# Fitting an antibody to the acidic helix of a DUF1816 protein

A glutamate at the end of a helix marks this site on a DUF1816 domain-containing protein from Pleurocapsales. Two more acidic residues lie about a turn earlier, and an aromatic strand runs nearby. The binder was an antibody Fv. All structures and binding outcomes described here came from computation, and none was measured.

Target sequence: MMTIDRSSDSSIDGKYWWVEIVTANPQCIYYFGPFQSSQEAQTMGPGYIEDLQAEGAKEIQASIKYCNPKQLTIFEGESC

Starting Fv: VH: EVQLVESGPALVKPTQTLTLTCSFSGFSLSEKGVSLSWIRQPPGKALEWLALIRHNPDSDYITYSSSLKTRLTISKDTSKSQVVLTMTNMDPVDTATYYCARVRRLPGVGGIAFDLWGRGTLVTVSS VL: QPVLTQPPSASGTPGQRVTISCSGSSSNIGRRAVSWYQQVPGTAPKLLIYGNNNRPSGVPDRFSGSKSATSASLAISGLQSEDEADYYCAARDSSLPGGWVFGGGTKLTVL

In silico complex, binder last:
Amino acid sequence: MMTIDRSSDSSIDGKYWWVEIVTANPQCIYYFGPFQSSQEAQTMGPGYIEDLQAEGAKEIQASIKYCNPKQLTIFEGESC
Amino acid sequence: EVQLVESGPALVKPTQTLTLTCSFSGFSLSEKGVSLSWIRQPPGKALEWLALIRHNPDSDYITYSSSLKTRLTISKDTSKSQVVLTMTNMDPVDTATYYCARVRRLPGVGGIAFDLWGRGTLVTVSS
Amino acid sequence: QPVLTQPPSASGTPGQRVTISCSGSSSNIGRRAVSWYQQVPGTAPKLLIYGNNNRPSGVPDRFSGSKSATSASLAISGLQSEDEADYYCAARDSSLPGGWVFGGGTKLTVL
Repeated sequence: MMTIDRSSDSSIDGKYWWVEIVTANPQCIYYFGPFQSSQEAQTMGPGYIEDLQAEGAKEIQASIKYCNPKQLTIFEGESC
Repeated sequence: EVQLVESGPALVKPTQTLTLTCSFSGFSLSEKGVSLSWIRQPPGKALEWLALIRHNPDSDYITYSSSLKTRLTISKDTSKSQVVLTMTNMDPVDTATYYCARVRRLPGVGGIAFDLWGRGTLVTVSS
Repeated sequence: QPVLTQPPSASGTPGQRVTISCSGSSSNIGRRAVSWYQQVPGTAPKLLIYGNNNRPSGVPDRFSGSKSATSASLAISGLQSEDEADYYCAARDSSLPGGWVFGGGTKLTVL
């Protein structure tokens, strides 16, 4: 029998720290994580930005969020 | 159905140029965040990353191992579903199994990894 | 010289828990995600862990990954004889734009 101990996650309502990145061309919202602290998310953020830049994403805006995203990639236009 | 197959000579003489082809099927380099990469492994030794190519609408994204950059060229032919690696001035120390691998951002967590590997092709460099 | 340092060997008996370390720097493991690869002798590597601690479909849950500061660890619980293989860590390295670095590999022996 396998059990999952959610109390050890240190989260409230399943929330964790994420790097949220919003782009244009394609128009997308990405969530990278989860992380246990905002500091860890901050440290990892630049690497995700670098990867999206290498994929040709435009107007990259990143922020640190404490949330529980339902989808880890959300597109507003044609494709993500 | 998704696969990568490496092809090229099994034997190359020192100073010659090696040309390796990776033929892939079941996916397209036009898919977002998908790259192909070459990695080699000398017999009994560790994996060594060589090069990576990704298709972008404006221009291809290409990177090389810094130590081997002057000897490597990677290119693609999207219409043939192929990626080609050229390595100049081969030497016996370049004897290795050469792998083609797909690199992509995996769903759910944003981790980029080598998620699909070809079987590899052994290239022996000997006079 | 590999940029990421792994012990050259590790061993355990069936049922035990074994860990394999991967030591890097602030330019790779410290700010980029770690992935792990299993290579059974004579075969191509296979992705085992990505994004520090995530398993792709088909990888048993007795394999787990973790990261702290500039080091990463692969843990194998309930060790089985088929786990005998070489294990490699890998990461992007921000000092090498677009570049990848692999660990030197760890040969795991199941006694």

Numbering is sequential along each chain. In the starting model, that glutamate, target Glu55, formed a salt bridge with heavy Arg105, while CDR-H2 gathered around target Ala54. Light Arg32 paired with target Glu50 and Asp51, and light Arg92 also reached Asp51. Each mutant was made from, and compared with, the best design up to that point, called the reference.

## The loops around the helix

The first mutant combined heavy Tyr61Leu in CDR-H2 with heavy Val109Ile in CDR-H3, and the modelled interface deteriorated. Tyrosine had rested against target Ala54, which leucine hardly reached. Isoleucine settled against target Gly33, where valine had only grazed Gly33 and Leu72, and the pose shifted. Losing the ring's packing may have mattered, but neither replacement was tested alone.

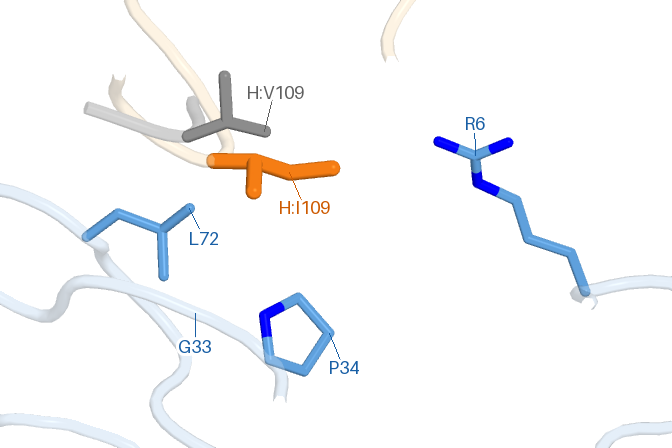
Heavy Val109Ile, with the old side chain in gray, the new one in orange and target Arg6, Gly33, Pro34 and Leu72 in blue. Throughout, dashed lines are the polar contacts of just the one model drawn; the text goes by what most predictions agree on, which may be fewer bonds.

Light Ser94Tyr in CDR-L3 gave a far poorer predicted binder. Serine had just brushed target Glu50, and with tyrosine the antibody could not be placed reliably. A bulky ring may not fit so close to the helix.

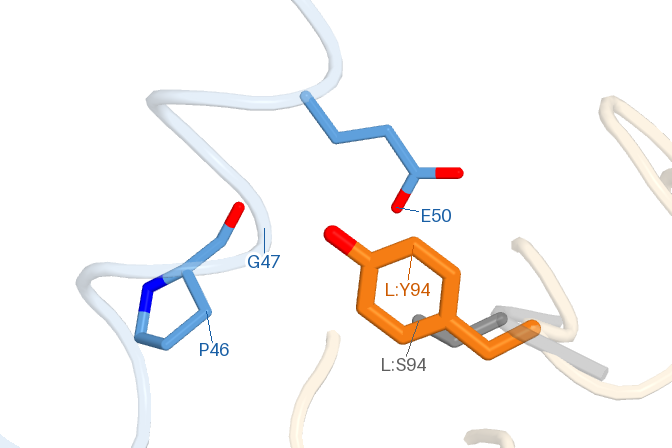
Light Ser94Tyr laid onto the reference pose, beside target Pro46, Gly47 and Glu50.

Heavy Lys32Pro in CDR-H1, together with heavy Gly110Ile in CDR-H3, was predicted to diminish binding. Lysine had lain against target Ser79 and Cys80, whereas proline made no lasting contact. Isoleucine packed against target Phe32 and Tyr48, which glycine had only skimmed, so added hydrophobic contact was not enough to make the pair favorable.

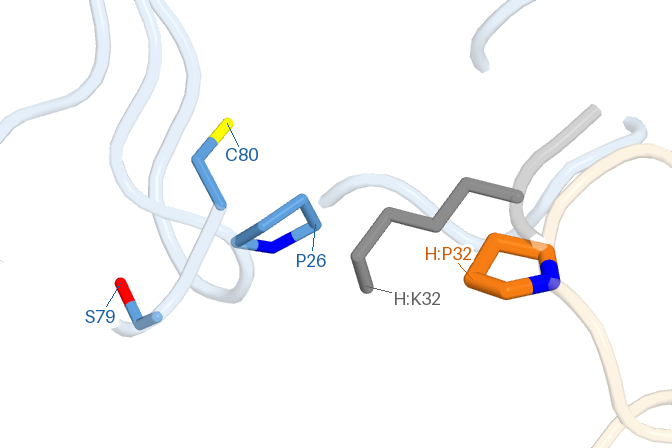
Heavy Lys32Pro with target Pro26, Ser79 and Cys80.

Pairing heavy Lys32Pro with heavy Gly110Pro also produced a poorer predicted binder. No dependable pose emerged to show what became of the contacts with the target's C-terminal tail and aromatic residues. Proline restricts the backbone and removes its amide hydrogen, so either loop may have been distorted.

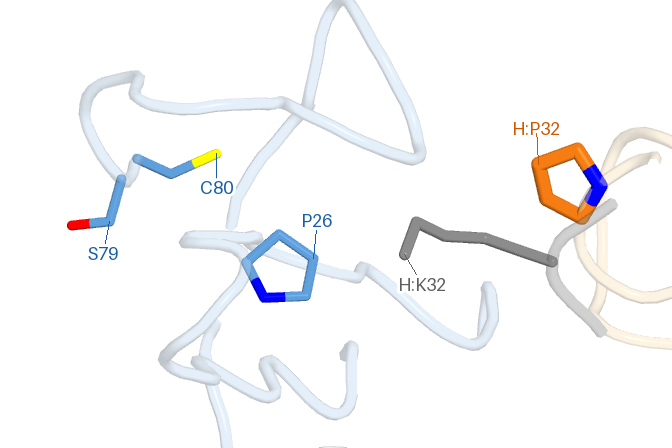
Heavy Lys32Pro in the double proline mutant, near target Pro26, Ser79 and Cys80.

With heavy Ile112Phe in CDR-H3, the modelled interface deteriorated. Isoleucine had packed against target Asp51, and phenylalanine extended that contact to Glu55. The pose moved, and the backbone of heavy Val109 gained a hydrogen bond to target Tyr48. One plausible cost was covering carboxylates with a ring that could not replace their hydrogen bonds to water.

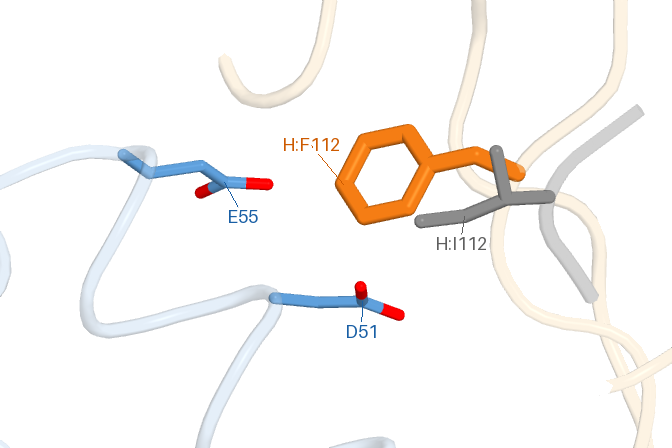
Heavy Ile112Phe beside target Asp51 and Glu55.

## The two ends of the helix

Heavy Lys32Arg plus light Gly30Leu in CDR-L1 was predicted to boost binding, and this mutant replaced the starting design as the reference. Arginine kept lysine's contact with target Cys80, exchanged Ser79 for Pro26, and donated a hydrogen bond to the backbone of Glu55. Exposed carbonyls at a helix's C-terminal end generally suit such a donor. Toward the other end, leucine packed against target Thr43, which glycine had scarcely reached. Either replacement, or both, could have supplied the gain.

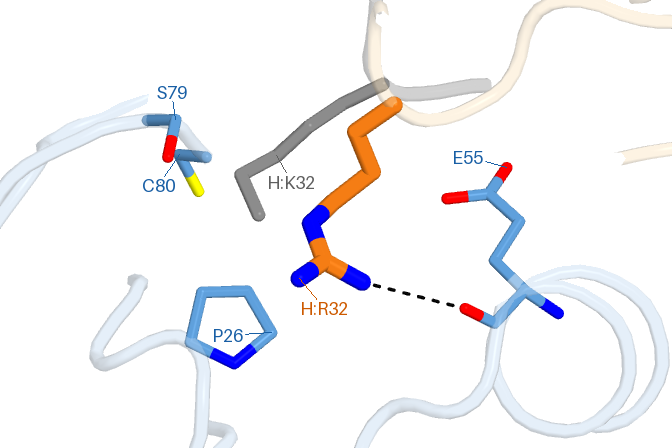
Heavy Lys32Arg among target Pro26, Glu55, Ser79 and Cys80.

Heavy Arg32Pro with heavy Arg105Pro in CDR-H3 made the modelled interface deteriorate sharply. Both arginines had engaged target Glu55, one at its backbone and the other at its carboxylate, and heavy Arg105 had also leaned on target Phe32. The mutant had no trustworthy pose. Lost polar contacts and altered loop shapes were both plausible causes.

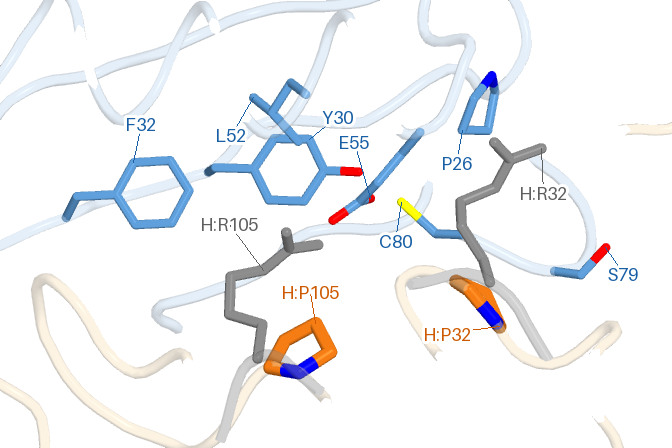
Heavy Arg32Pro and Arg105Pro laid onto the reference pose, with target residues including Pro26, Phe32, Glu55 and Cys80.

Light Ala33Pro in CDR-L1 left predicted binding about the same and was not kept. Proline packed against target Met44, where alanine had made only glancing contact. The loop apparently tolerated a ring here, but the closer fit brought no clear benefit.

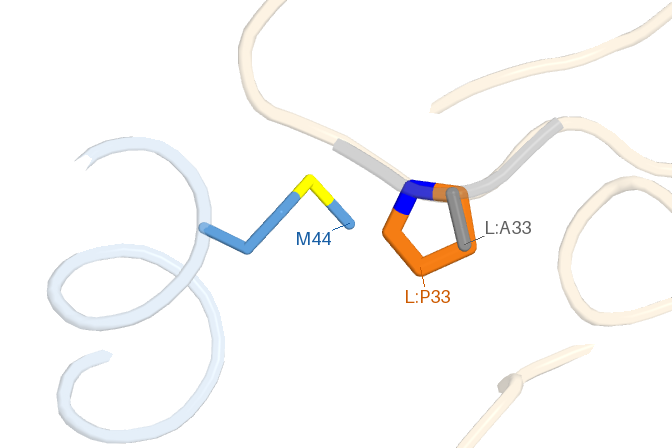
Light Ala33Pro next to target Met44.

Light Arg31Lys, in the same loop, made no appreciable difference to the modelled interface, so arginine stayed. Both side chains only skirted target Thr43 and Met44. The replacement preserved the positive charge at a peripheral position, which probably explains its lack of effect.

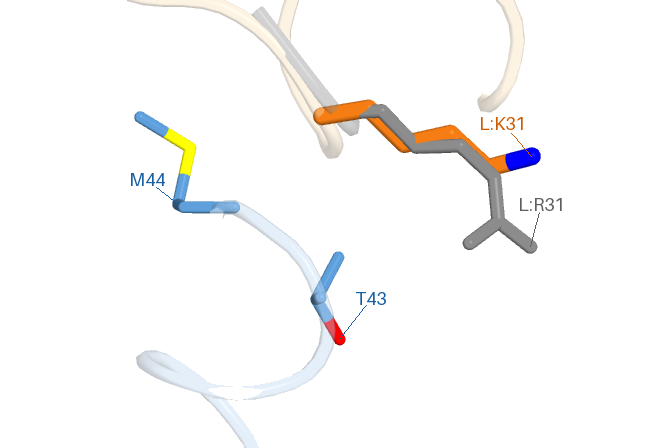
Light Arg31Lys near target Thr43 and Met44.

Heavy Gly33Asp in CDR-H1 and heavy Asp58Asn in CDR-H2 together gave a poorer predicted binder. Where glycine had sat at the edge of target Glu55, aspartate brought a like charge close. Asparagine gave up the salt bridge that heavy Asp58 had made with target Lys58. Nearby, heavy Arg32 and Asn56 lost their hydrogen bonds to the target backbone, and Asn56 no longer packed against target Glu55. Both replacements looked electrostatically unfavorable, though their effects could not be separated.

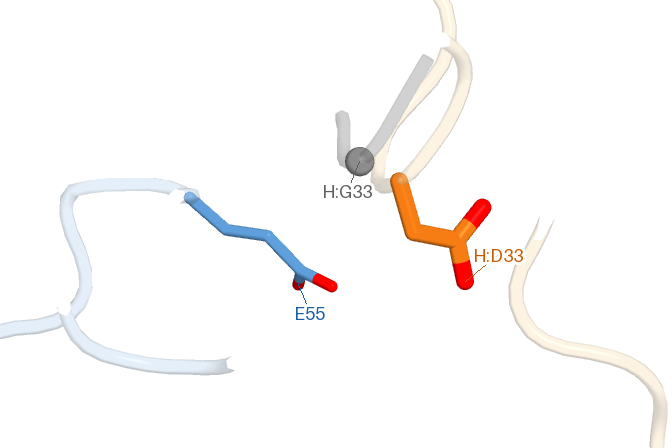
Heavy Gly33Asp beside target Glu55.

## The aromatic strand and its surroundings

Heavy Arg105Phe, on its own, was predicted to diminish binding. The ring retained contact with target Phe32 and also packed against Asp51, Leu52 and Glu55, but arginine's salt bridge was gone. Target Glu55 instead formed a salt bridge with heavy Arg32 and a hydrogen bond with the heavy Gly33 backbone, while heavy Arg32 and Arg54 lost their hydrogen bonds to the target backbone. The position seemed to need a charged partner for the glutamate more than a broad nonpolar surface.

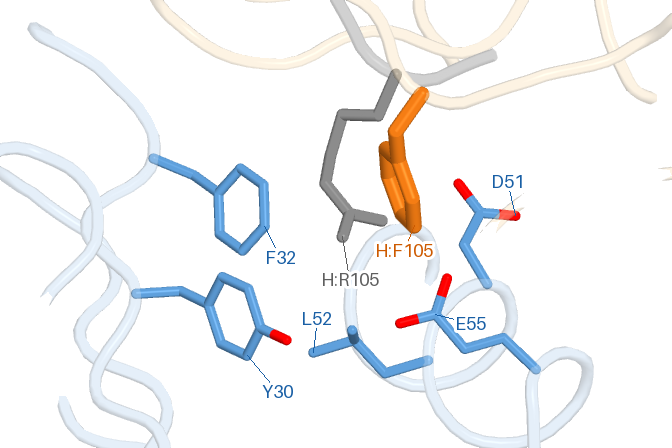
Heavy Arg105Phe with target Tyr30, Phe32, Asp51, Leu52 and Glu55.

With heavy Val109Asn and Gly110Leu, the modelled interface improved, and both were carried into the new reference. Valine had only brushed target Phe32, Gly33 and Tyr48. Asparagine packed against Phe32 and formed hydrogen bonds with target Thr73 and the backbones of Tyr31 and Leu72. An amide both donates and accepts hydrogen bonds, which suits exposed backbone.

Leucine merely grazed target Gly33, much as glycine had grazed Phe32 and Tyr48. Elsewhere, the light Gly98 backbone gained a hydrogen bond to target Glu50. The contacts pointed toward asparagine, but no mutant isolated it, and leucine may have helped shape the loop.

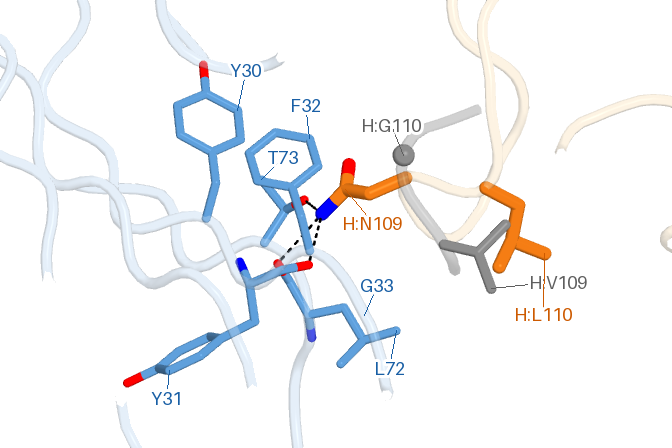
Heavy Val109Asn and Gly110Leu with target Tyr30, Tyr31, Phe32, Gly33, Leu72 and Thr73.

## The flanks of the acidic patch

Light Leu30Tyr combined with light Arg31Gln yielded a poorer predicted binder. Tyrosine lay against target Thr43 as leucine had, and glutamine remained as marginal to target Thr43 and Met44 as arginine. The pair added bulk and removed a positive charge, but the contacts did not explain the decline.

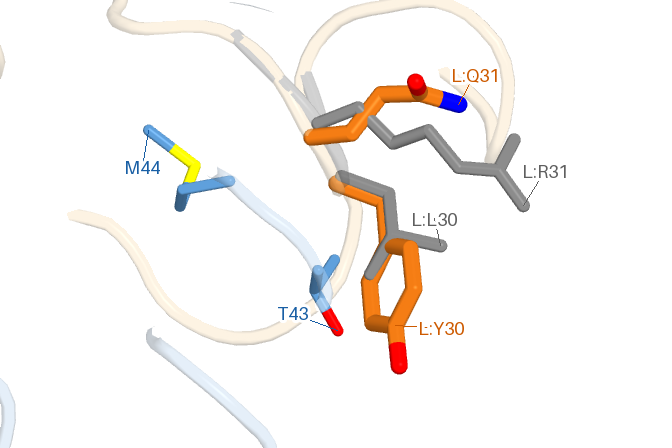
Light Leu30Tyr and Arg31Gln near target Thr43 and Met44.

Heavy Arg54Leu in CDR-H2 made a better predicted binder and became the reference. Arginine had hydrogen bonded to the backbone of target Ala54 and rested against Glu55. Leucine gave up that bond and packed against both residues. As the only replacement, it accounted for the gain. A compact nonpolar side chain probably suited the alanine's methyl group, especially with heavy Asn56 available to satisfy the backbone.

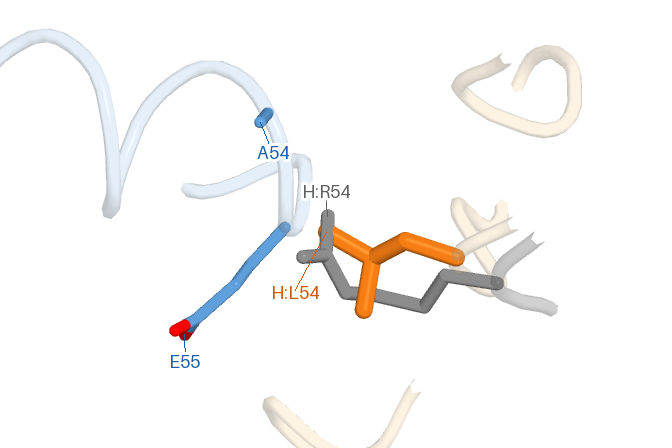
Heavy Arg54Leu beside target Ala54 and Glu55.

## The light chain's side of the helix

Light Arg32Gly in CDR-L1 was predicted to diminish binding greatly. Arginine had formed salt bridges with target Glu50 and Asp51 while lying against Gly47 and hydrogen bonding to its backbone. Glycine offered only a faint contact with target Met44, and light Arg92 also lost its salt bridge to Glu50. Arginine's reach and charge likely let it cross the open surface at the target's glycine and hold both acids.

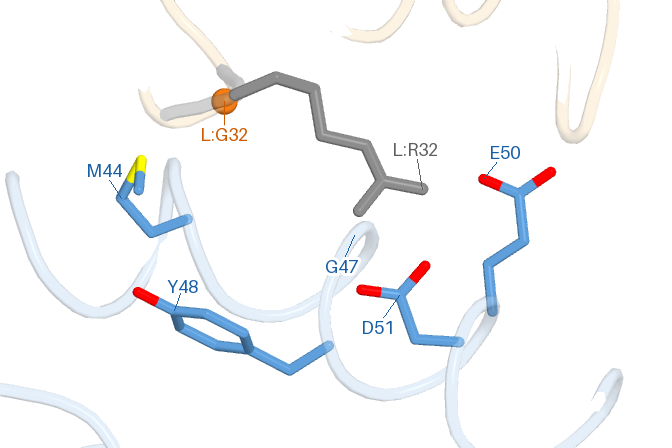
Light Arg32Gly with target Met44, Gly47, Tyr48, Glu50 and Asp51.

After light Arg92Pro in CDR-L3, predicted binding was essentially unchanged, and the reference stood. Arginine's salt bridges to target Glu50 and Asp51 disappeared, and proline found no stable contact. Heavy Ile112 also came away from target Asp51, and light Arg32 lost its hydrogen bond to target Gly47. However, target Glu50 gained a hydrogen bond from light Ser94 and packing from light Pro97, which may have compensated. Two arginines facing the same acids thus need not matter equally.

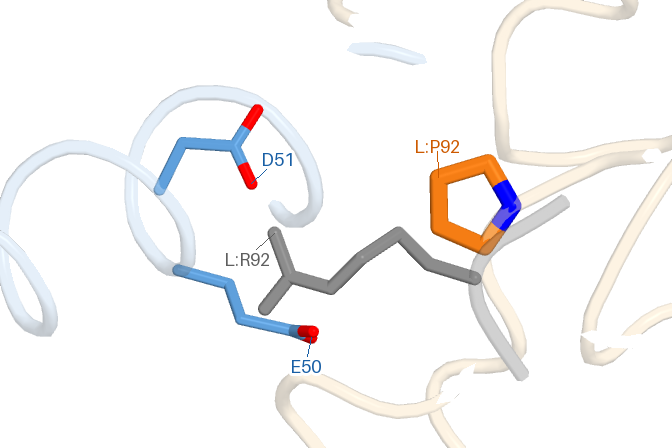
Light Arg92Pro near target Glu50 and Asp51.

Light Ala33Val left the modelled interface about as good as before and was not adopted. Valine, like alanine, scarcely met target Met44. Taken with the earlier proline, this suggested a position with little preference among small nonpolar residues.

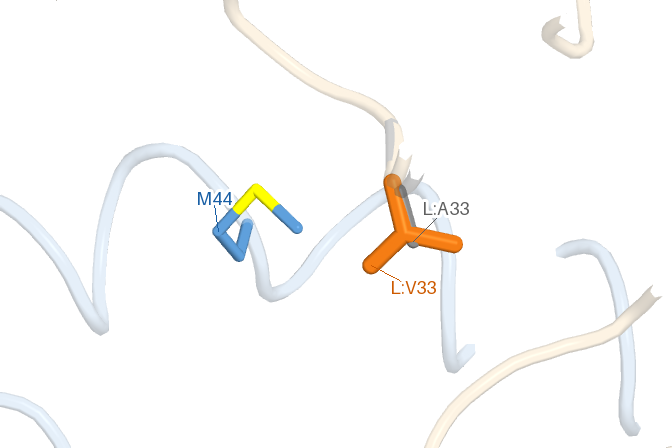
Light Ala33Val next to target Met44.

## The interface as a whole

The best design overall carried heavy Lys32Arg, Arg54Leu, Val109Asn and Gly110Leu, along with light Gly30Leu. It was a far better predicted binder than the starting Fv, and its interface was modelled with confidence.

Final Fv: VH: EVQLVESGPALVKPTQTLTLTCSFSGFSLSERGVSLSWIRQPPGKALEWLALILHNPDSDYITYSSSLKTRLTISKDTSKSQVVLTMTNMDPVDTATYYCARVRRLPGNLGIAFDLWGRGTLVTVSS VL: QPVLTQPPSASGTPGQRVTISCSGSSSNILRRAVSWYQQVPGTAPKLLIYGNNNRPSGVPDRFSGSKSATSASLAISGLQSEDEADYYCAARDSSLPGGWVFGGGTKLTVL

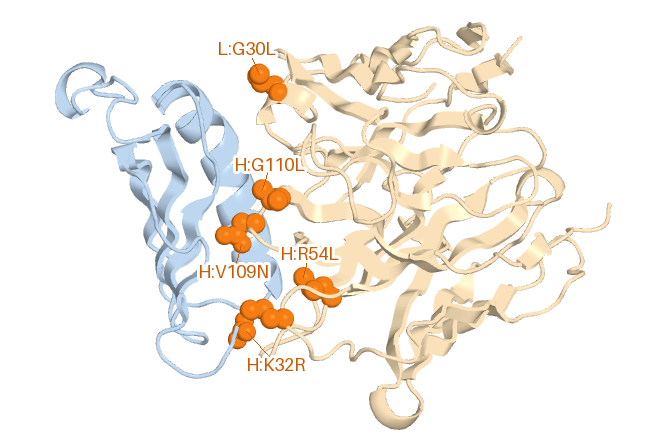
The final complex, with the target in pale blue, the binder in pale orange and the side chains that differ from the start as orange spheres.

The predictions favored well-placed arginines along the acidic helix, above all light Arg32 at target Gly47, Glu50 and Asp51, and heavy Arg105 at target Glu55. Positive charge was not needed everywhere. Light Arg92 could be exchanged for proline, and leucine was preferred at heavy position 54, where it joined heavy Asn56 and Tyr61 around target Ala54.

Beside the helix, the favored design had an amide at heavy position 109 linking target Tyr31, Leu72 and Thr73, and an acid at heavy position 58 facing target Lys58. Heavy Asn109 and Leu110 were supported only as a pair, as were heavy Arg32 and light Leu30. In the final model, heavy Arg32 packed against target Pro26 and Glu55 without its earlier hydrogen bond.

The predictions argued against stripping the side chain from light Arg32 and against aromatic rings at light position 94 or heavy positions 105 and 112. With less certainty, since these came in pairs, they also disfavored proline at heavy position 32 and an acid beside target Glu55. Extra packing alone was a poor guide, and the favored design matched charges, offered hydrogen bonds to exposed backbone and placed nonpolar surface against the helix's alanine.